A review of minibinder mutants against a Sandarakinorhabdus SleB domain protein

The target, a cell wall hydrolase SleB domain-containing protein from Sandarakinorhabdus: MALANVTSTSPPMGGQNAAEVAAATLAQDKADDAARRQAALDPKAVNCMAKVVHHEAGNQPKKGQIAVAQVLVNRVKQGFGDHVCEVANQRGQFFRLARYKPNRKSAEWAEAVAVARAVLAGDVPDHSKGALYFRATWKPANAFFRSRTKVTRLDDHVFYR

The starting binder, a helical design of 64 residues: MNLTEDQAEELLLFFYAFVRENQGPKKLKEFQKEFEKIEAETSMSKALEILEEKYILPYIEKNQ

The two are predicted to dock like this:
């Protein structure tokens, strides 16, 4: 058995090989950073957001689920509360989180959790267009929503500021 | 106040938006904490009635 040669045969030194090594290193660094963001996520925030996604958008395409989750983040940024769990528990806007018991073994729950993790980590584009409110399309816009700026519609939800 | 559940939620959304936009995020957090406390002790309709008098009407009168 030969000792590890510090000059072990390198791949050919062409520019394409160097570019391939640089690209692979960059991809690994991005993956490592993403893993750090995922590991740093507050499990309580993930759970609260997943409950909102599952309850409000569990039957929607992923883009709509992301947008619903992003409303919670937007509200924290806009001063509705200091934490997504606080925002998600506010009366009159969402269901009562404490009473909601999703089937945690369902594929729909796993999808809601994955959406919540992606949104909280900042790993997805903004599909909400900065929205602070949403309603189901089958529920007529009441006077409140008529007074707000419609910013987008994603399937069965209309989003407003 | 004899509001349907939908009417009460609509009014609450107006109050949230009004307080945030006119009085700022700190006042909104105070409003929300008081709303939850009063609602737990009484009802949603009563909380809306009390907090309209405390947070909405005085601001409208002062800035008219």
């Amino acid at each position: 058995m030969a000792l590890a040669n510090v000059t072990s045969t390198s791949p050919p030194m062409g520019g394409q090989n160097a570019a391939e090594v640089a690209a692979a290193t960059l991809a690994q660094d991005k993956a490592d950073d993403a893993a750090r963001r995922q590991a740093a996520l507050d499990p309580k925030a993930v759970n609260c957001m997943a409950k909102v996604v599952h309850h409000e958008a569990g039957n929607q395409p992923k883009k709509g689920q992301i947008a619903v989750a992003q409303v919670l983040v937007n509200r924290v940024k806009q001063g509705f509360g200091d934490h997504v769990c606080e925002v998600a528990n506010q009366r009159g806007q969402f269901f009562r989180l404490a009473r909601y018991k999703p089937n945690r073994k369902s594929a729909e729950w796993a999808e809601a959790v994955a959406v919540a993790r992606a949104v909280l980590a900042g790993d997805v584009p903004d599909h909400s267009k900065g929205a602070l409110y949403f309603r189901a399309t089958w529920k007529p816009a009441n006077a409140f929503f008529r007074s707000r700026t419609k910013v987008t519609r994603l399937d069965d939800h209309v989003f407003y500021r | 106040m004899n509001l349907t559940e939908d009417q009460a939620e609509e009014l609450l959304l107006f109050f949230y938006a009004f307080v945030r936009e006119n009085q700022g995020p700190k006042k909104l957090k105070e409003f929300q904490k008081e709303f939850e406390k009063i609602e737990a002790e009484t009802s949603m309709s009563k909380a809306l009635e009390i907090l309209e008098e405390k947070y909405i009407l005085p601001y409208i009168e002062k800035n008219q």

The site combined exposed nonpolar side chains with charged loops. The binder's first helix lay against target Y133, A143, F144 and F145 and also reached Q78, R91 and R148. Its second helix met target loop residues G79, F80, D82, Q90 and R91. Throughout, residues numbered above 64 belong to the target and the rest to the binder. All structures and binding outcomes here were computed, with no measurements behind them.

Mutant 1. The mutation Y16→E replaced a first-helix tyrosine that hydrogen-bonded to the backbone of target R91. Its predicted consequence was better binding than the starting design, and it became the incumbent, the best design so far and the base for further mutations. E16 formed a salt bridge with target R75 and lay against F80. Binder E5 and E9 also gained salt bridges to R91, and L28 reached G79. An acid probably suited this arginine-bearing surface, though the gain may have come partly from these wider adjustments.

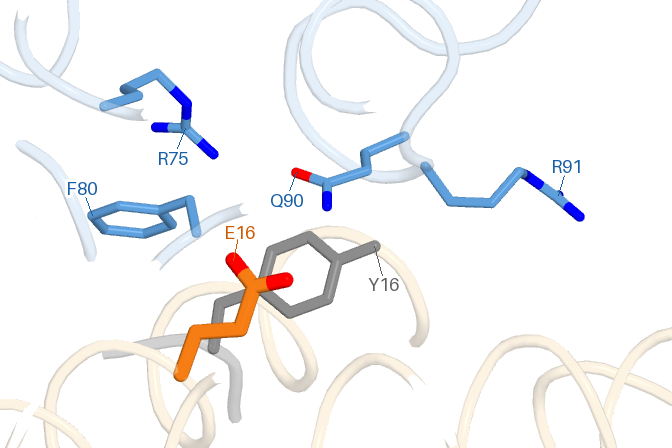
Y16→E with target R75, F80, Q90 and R91, showing the old side chain in gray, the new one in orange and target residues in blue. In every panel, a dashed line is a polar contact in that particular model; a bond that most other predictions lack is treated as absent in the text.

Mutant 2. In the second helix, P25→D changed a proline that only grazed target Q78 and G79. With aspartate in place, the binder was predicted to fall far short of the incumbent. No reliable bound arrangement emerged, so contacts could not explain the loss. Proline's rigid ring may have helped shape the start of the helix, or a charge may have been poorly tolerated there.

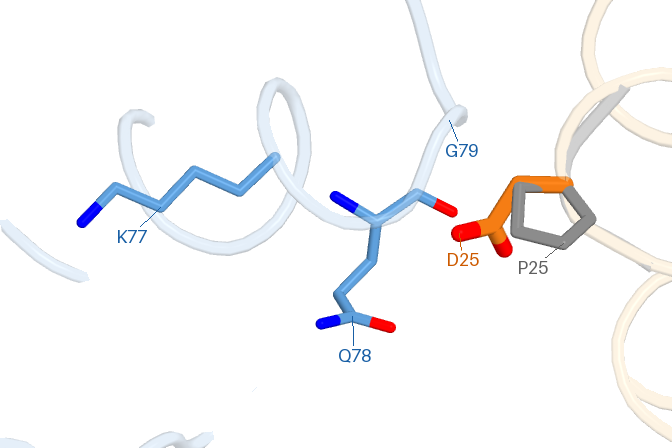
P25→D, laid onto the earlier design's pose, near target K77, Q78 and G79.

Mutant 3. E9→T removed a first-helix glutamate that paired with target R91 and rested on G92. When it was introduced into the incumbent, predicted binding held about steady, and E9 was retained. Threonine kept the G92 contact without the salt bridge, while binder L13, E16 and L28 lost contact with target Y133, F80 and G79, respectively. This charge pair seemed dispensable, perhaps because other binder acids also engaged R91.

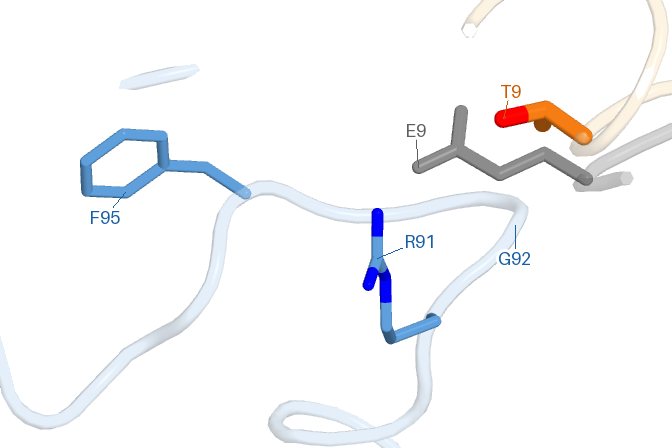
E9→T beside target R91, G92 and F95.

Mutant 4. L13→Y enlarged a first-helix leucine nestled among target G92, Y133 and F144. The computed verdict was a severely impaired binder, and leucine stayed. The mutant could not be placed on the target with confidence. A plausible reading was that the space fitted a compact nonpolar side chain and had no room for a rigid ring tipped with a hydroxyl.

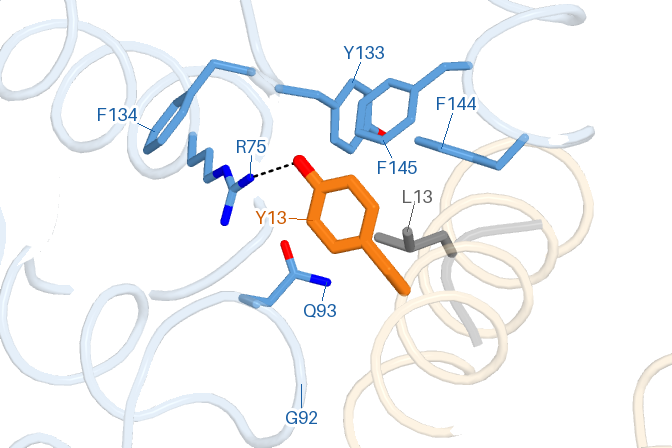
L13→Y among target residues including G92, Y133, F144 and F145.

Mutant 5. L28→I exchanged a second-helix leucine, lying against target G79 and F80, for its isomer. The prediction was a setback, and the mutation was dropped. Isoleucine made no consistent target contact. The binder also lost the E9 salt bridge to R91, the E10 hydrogen bond to the F144 backbone and the E16 contact with F80. Branching closer to the backbone probably left the side chain the wrong shape to reach the loop.

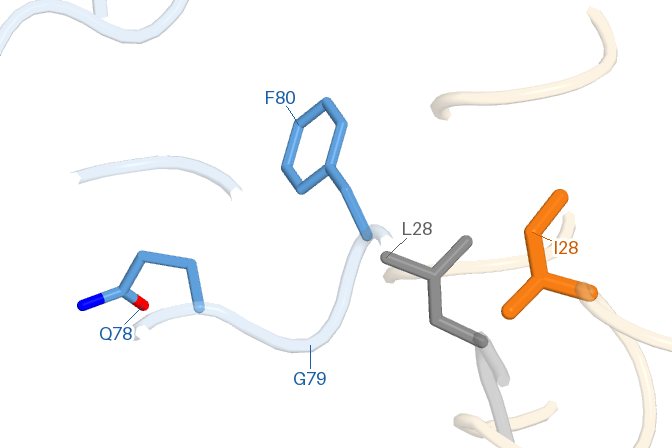
L28→I facing target Q78, G79 and F80.

Mutant 6. L12→Q put a polar amide where a first-helix leucine leaned on target R91. The modelled consequence for complex formation was a large loss, so the incumbent stood. Glutamine scarcely reached R91, the salt bridges from binder E5 and E9 to that arginine disappeared, and R20 no longer rested on target Q78. Leucine may have steadied the arginine's hydrocarbon stem, supported the binder's own fold, or both.

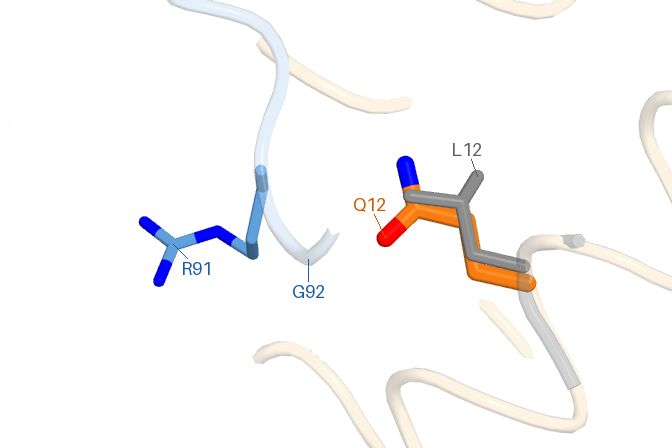
L12→Q next to target R91 and G92.

Mutant 7. F14→V shrank a first-helix phenylalanine that covered target A143 and F144. Its predicted effect was much weaker binding, and it was set aside. The modelling gave no dependable complex to inspect. Valine is also hydrophobic, but it probably lacked the reach and broad face of a ring, and it is less favorable in a helix.

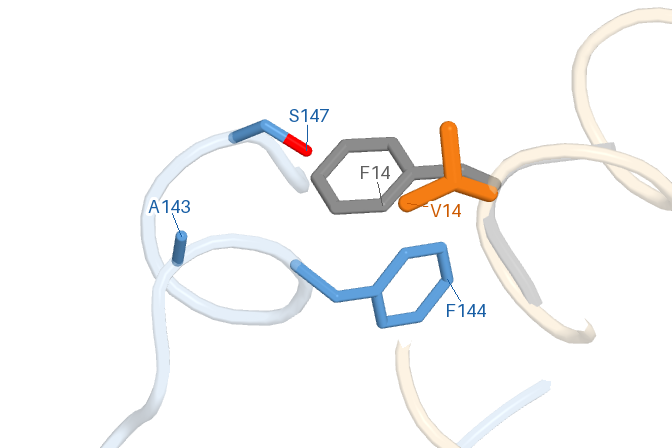
F14→V with target A143, F144 and S147.

Mutant 8. Q32→N shortened, by one methylene, a second-helix glutamine that hydrogen-bonded to target Q90. With asparagine in place, the binder was predicted to outbind the incumbent by a wide margin, and the mutation was carried forward with Y16→E. N32 bonded to the backbone of target F80 instead. A shorter amide meeting a main-chain group has less freedom than two long side chains meeting each other, which may have anchored the helix more firmly.

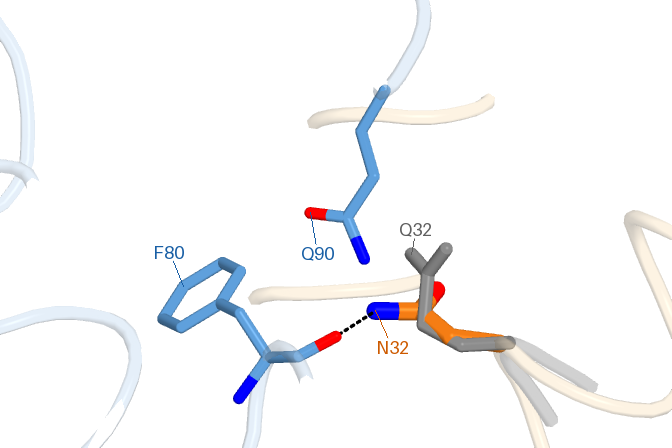
Q32→N with target F80 and Q90.

Mutant 9. E10→L replaced a first-helix glutamate that touched target N142 and F144 and hydrogen-bonded to the backbones of A143 and F144. When leucine was introduced, computed binding barely moved, and glutamate was kept. L10 retained only the F144 contact, and binder A17 now touched that ring too. Nonpolar packing may have made up for the missing hydrogen bonds.

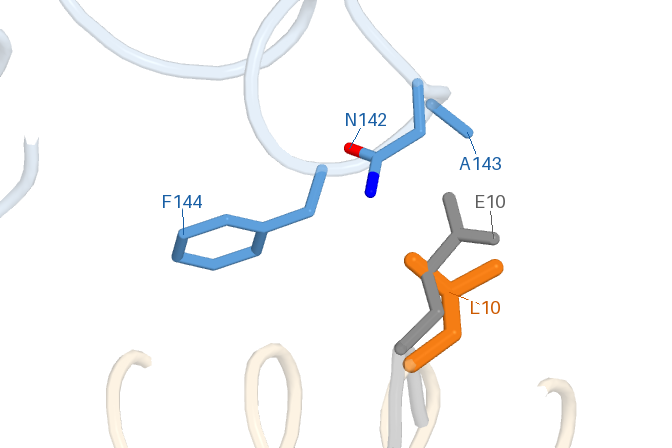
E10→L beside target N142, A143 and F144.

Mutant 10. E5→L removed an acid, early in the first helix, that formed a salt bridge with target R91. The predicted verdict was an equivalent binder, leaving the incumbent unchanged. Leucine only brushed R91. With binder E9 and E39 also available to the arginine, this salt bridge was probably redundant.

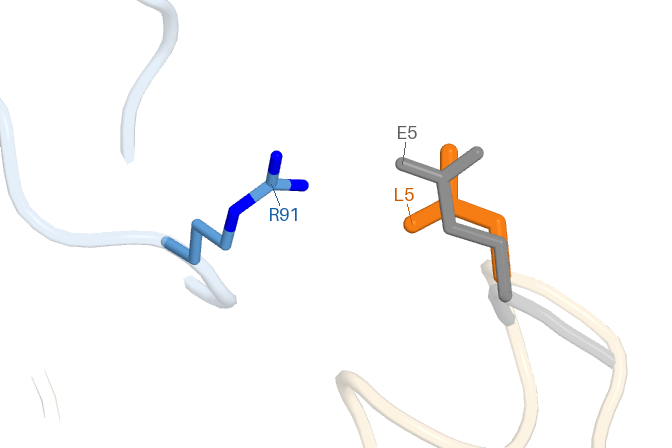
E5→L near target R91.

Mutant 11. E39→L changed a second-helix glutamate that lay along target R91 and paired with its charge. In the prediction it was a neutral change, and it was not adopted. Leucine made only glancing contact with R91. Binder P25 lost its contact with target Q78, while E36 no longer sat close to the similarly charged E86. Small losses and gains may have cancelled, or R91 may simply have had enough partners.

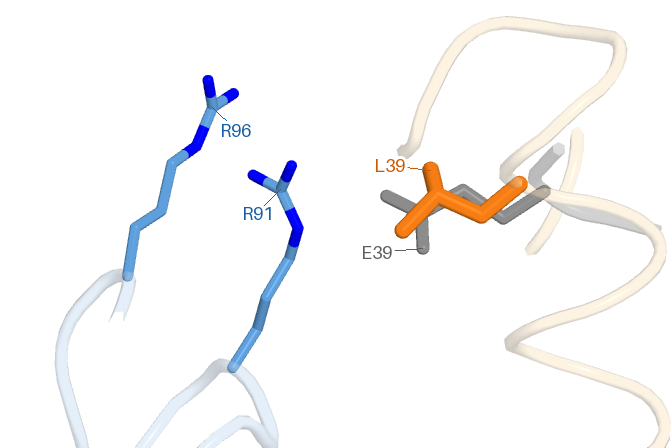
E39→L with target R91 and R96.

Mutant 12. L28→F put an aromatic ring in place of the leucine on target G79 and F80. The expected consequence for binding was a loss, and leucine remained. F28 touched F80 and Q90, binder R20 gained a hydrogen bond to target Y133, and P25 reached G79. However, E9 left G92, E16 left F80, and E10 lost its bond to the F144 backbone. The larger side chain seemed to shift the binder at the expense of the first helix's fit.

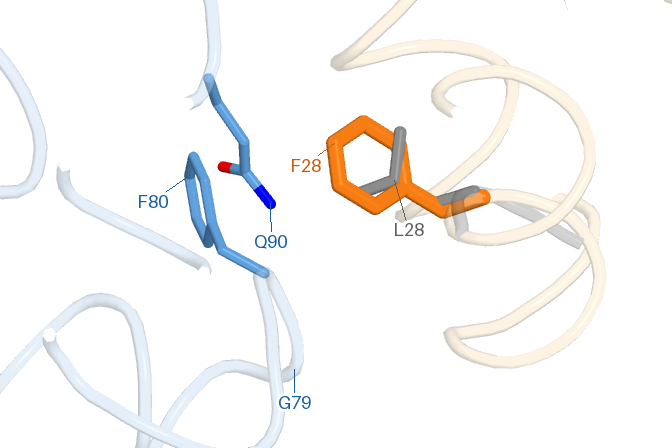
L28→F with target G79, F80 and Q90, the old binder laid onto the new pose.

Mutant 13. K33→H replaced a second-helix lysine that formed salt bridges with target D82 and E86. Predicted binding held, and the incumbent kept its lysine. Histidine, mostly uncharged at neutral pH, hydrogen-bonded to E86. A polar contact apparently served about as well as a full charge at this position.

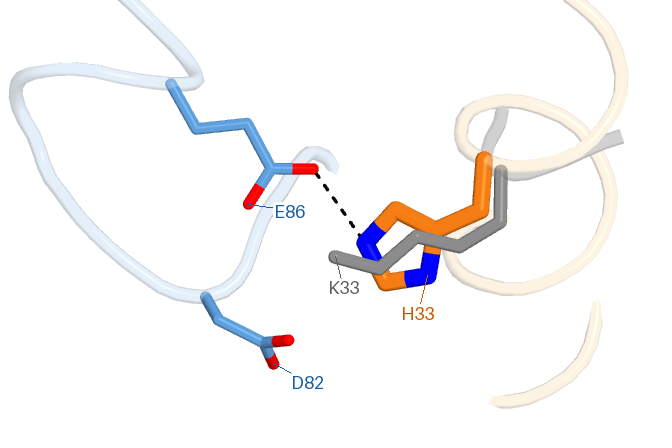
K33→H facing target D82 and E86.

Mutant 14. E36→Y replaced a second-helix glutamate lying close to another acid, target E86. With tyrosine in place, the binder was computed to outbind the incumbent, and the mutation joined Y16→E and Q32→N. Y36 rested on target Q90 and hydrogen-bonded to the R91 backbone, while binder E9 took over from L12 in packing against R91. Relief of charge repulsion and the new contacts could both have contributed. The result also suggested that L12 mattered for more than its direct contact.

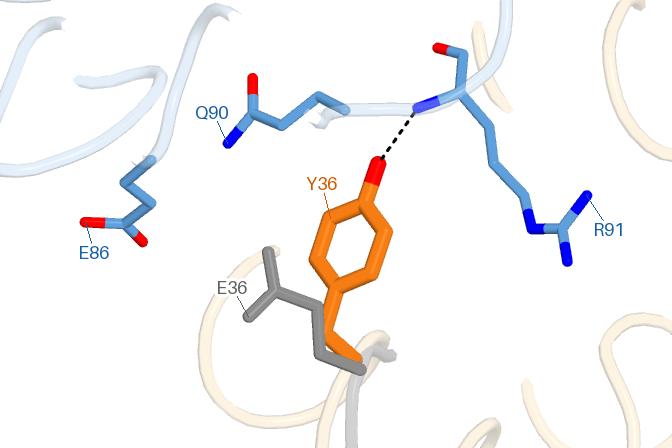
E36→Y among target E86, Q90 and R91.

Mutant 15. F14→Y added a hydroxyl to the ring covering target A143 and F144. When it entered the incumbent, modelled binding stayed about level, and phenylalanine was retained. Tyrosine still lay against F144 and added hydrogen bonds to the backbones of both residues, perhaps only repaying the cost of taking its hydroxyl out of water. Set beside the valine mutant, this pointed to the ring as the useful feature.

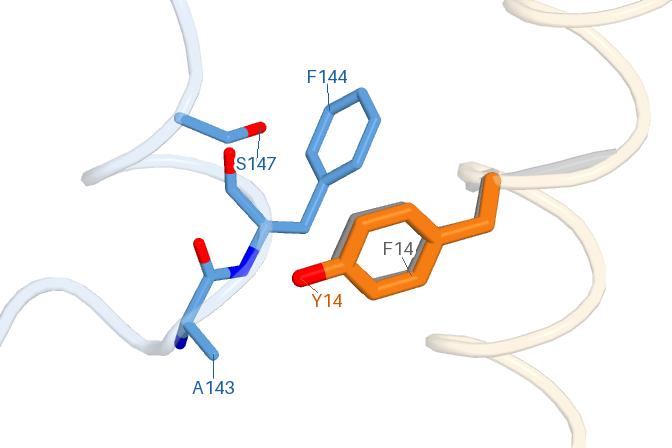
F14→Y beside target A143, F144 and S147.

Mutant 16. L28→Y substituted tyrosine for the second-helix leucine contacting target G79 and F80. The predicted verdict was a greatly impaired binder, and the mutation was discarded. Tyrosine kept both contacts, but binder R20 traded its hydrogen bond to target Q78 for one to Y133. E9 stopped packing against R91 as Y36 began to, and E16 left F80. As with phenylalanine, extra bulk probably disturbed the surrounding interface, although the contacts did not explain why this loss was larger.

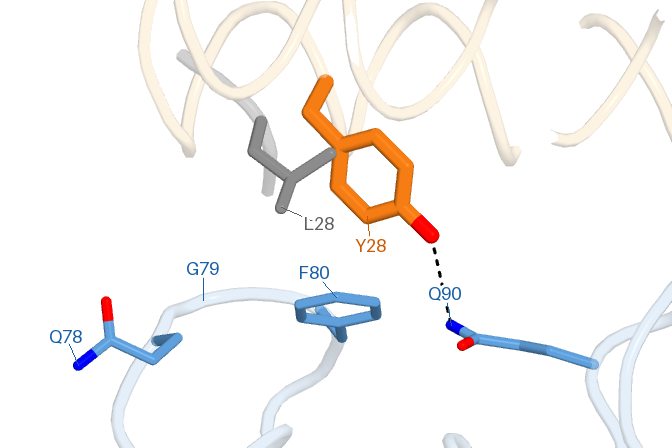
L28→Y with target Q78, G79, F80 and Q90.

Mutant 17. E10→L recurred, now in the incumbent carrying Y36, where the glutamate still touched target N142 and F144 and bonded to the A143 and F144 backbones. The computed result was a neutral change, and E10 stayed. Leucine again lay against F144, joined by binder A17. The apparent trade of hydrogen bonds for nonpolar contact thus came out even in both backgrounds.

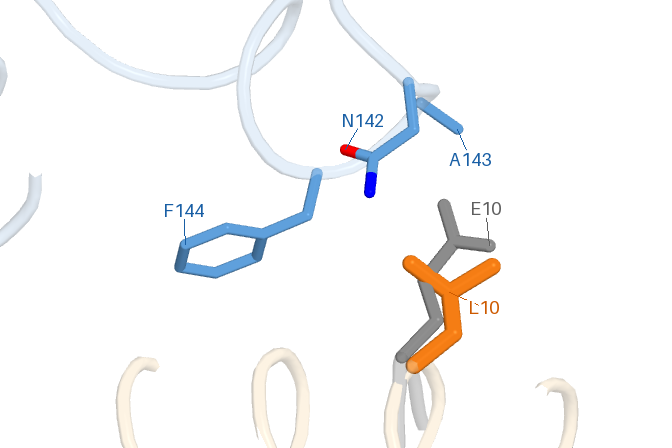
E10→L near target N142, A143 and F144.

Mutant 18. E16→Y restored the starting tyrosine in place of a glutamate whose only steady contact by then was with target F80. The predicted consequence for complex formation was a loss, so glutamate was kept. Y16 touched F80 and Q90, and binder N32 gained hydrogen bonds to target E86 and Q90, but R20 left F80 and K33 lost its salt bridge to E86. Glutamate was therefore favored even without a steady bridge to R75, possibly through longer-range attraction or because it crowded its neighbors less.

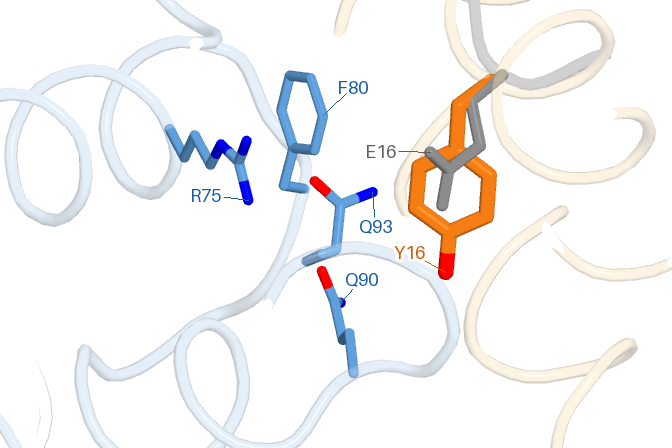
E16→Y among target R75, F80, Q90 and Q93.

Mutant 19. E9→D shortened the first-helix acid that lay against target R91 and G92 and formed a salt bridge with the arginine. Expected binding was essentially unchanged, and the incumbent stood. Aspartate preserved those interactions, and binder L12 and Y36 gained packing against R91 without evident benefit. Together with the threonine mutant, this suggested a position tolerant of shorter polar side chains.

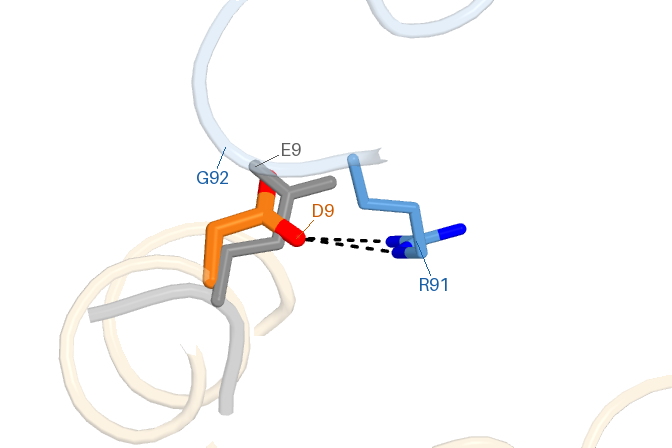
E9→D next to target R91 and G92.

The best design overall was mutant 14, which carried Y16→E, Q32→N and E36→Y. It was predicted to bind far better than the starting design, and its interface was modelled with confidence.

Its sequence: MNLTEDQAEELLLFFEAFVRENQGPKKLKEFNKEFYKIEAETSMSKALEILEEKYILPYIEKNQ

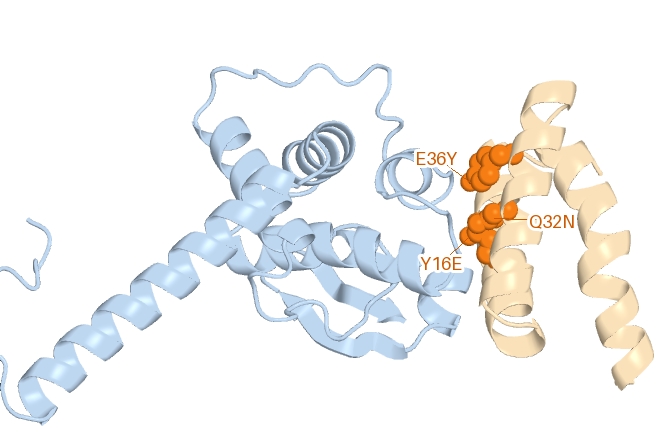
The whole final complex, with the target in pale blue, the binder in pale orange and the side chains that differ from the start as orange spheres.

On the binder's first helix, the predictions favored well-fitted nonpolar side chains: leucine at 13 against target G92 and F144, an aromatic ring at 14 over A143 and F144, and leucine at 12 near R91. Tyrosine at 13, valine at 14 and glutamine at 12 each carried a heavy predicted cost. At 16, near target R75 and F80, glutamate was preferred to tyrosine in both backgrounds. Binder R20 and E21 contacted target Q78 and R148, respectively, but their importance went untested.

On the second helix, the predictions favored proline over aspartate at 25, and leucine at 28 against target G79 and F80, where isoleucine and both aromatic replacements fared worse. They also favored side chains that hydrogen-bonded to the target's loop backbone, namely asparagine at 32 for F80 and tyrosine at 36 for R91, and they argued against an acid at 36 beside target E86. Positions 5, 9, 10, 33 and 39 tolerated the substitutions tried, though only one at a time. Overall, the predictions favored preserving the shape of the nonpolar contacts and the second helix's bonds to the target backbone over preserving any one of the tested salt bridges to R91.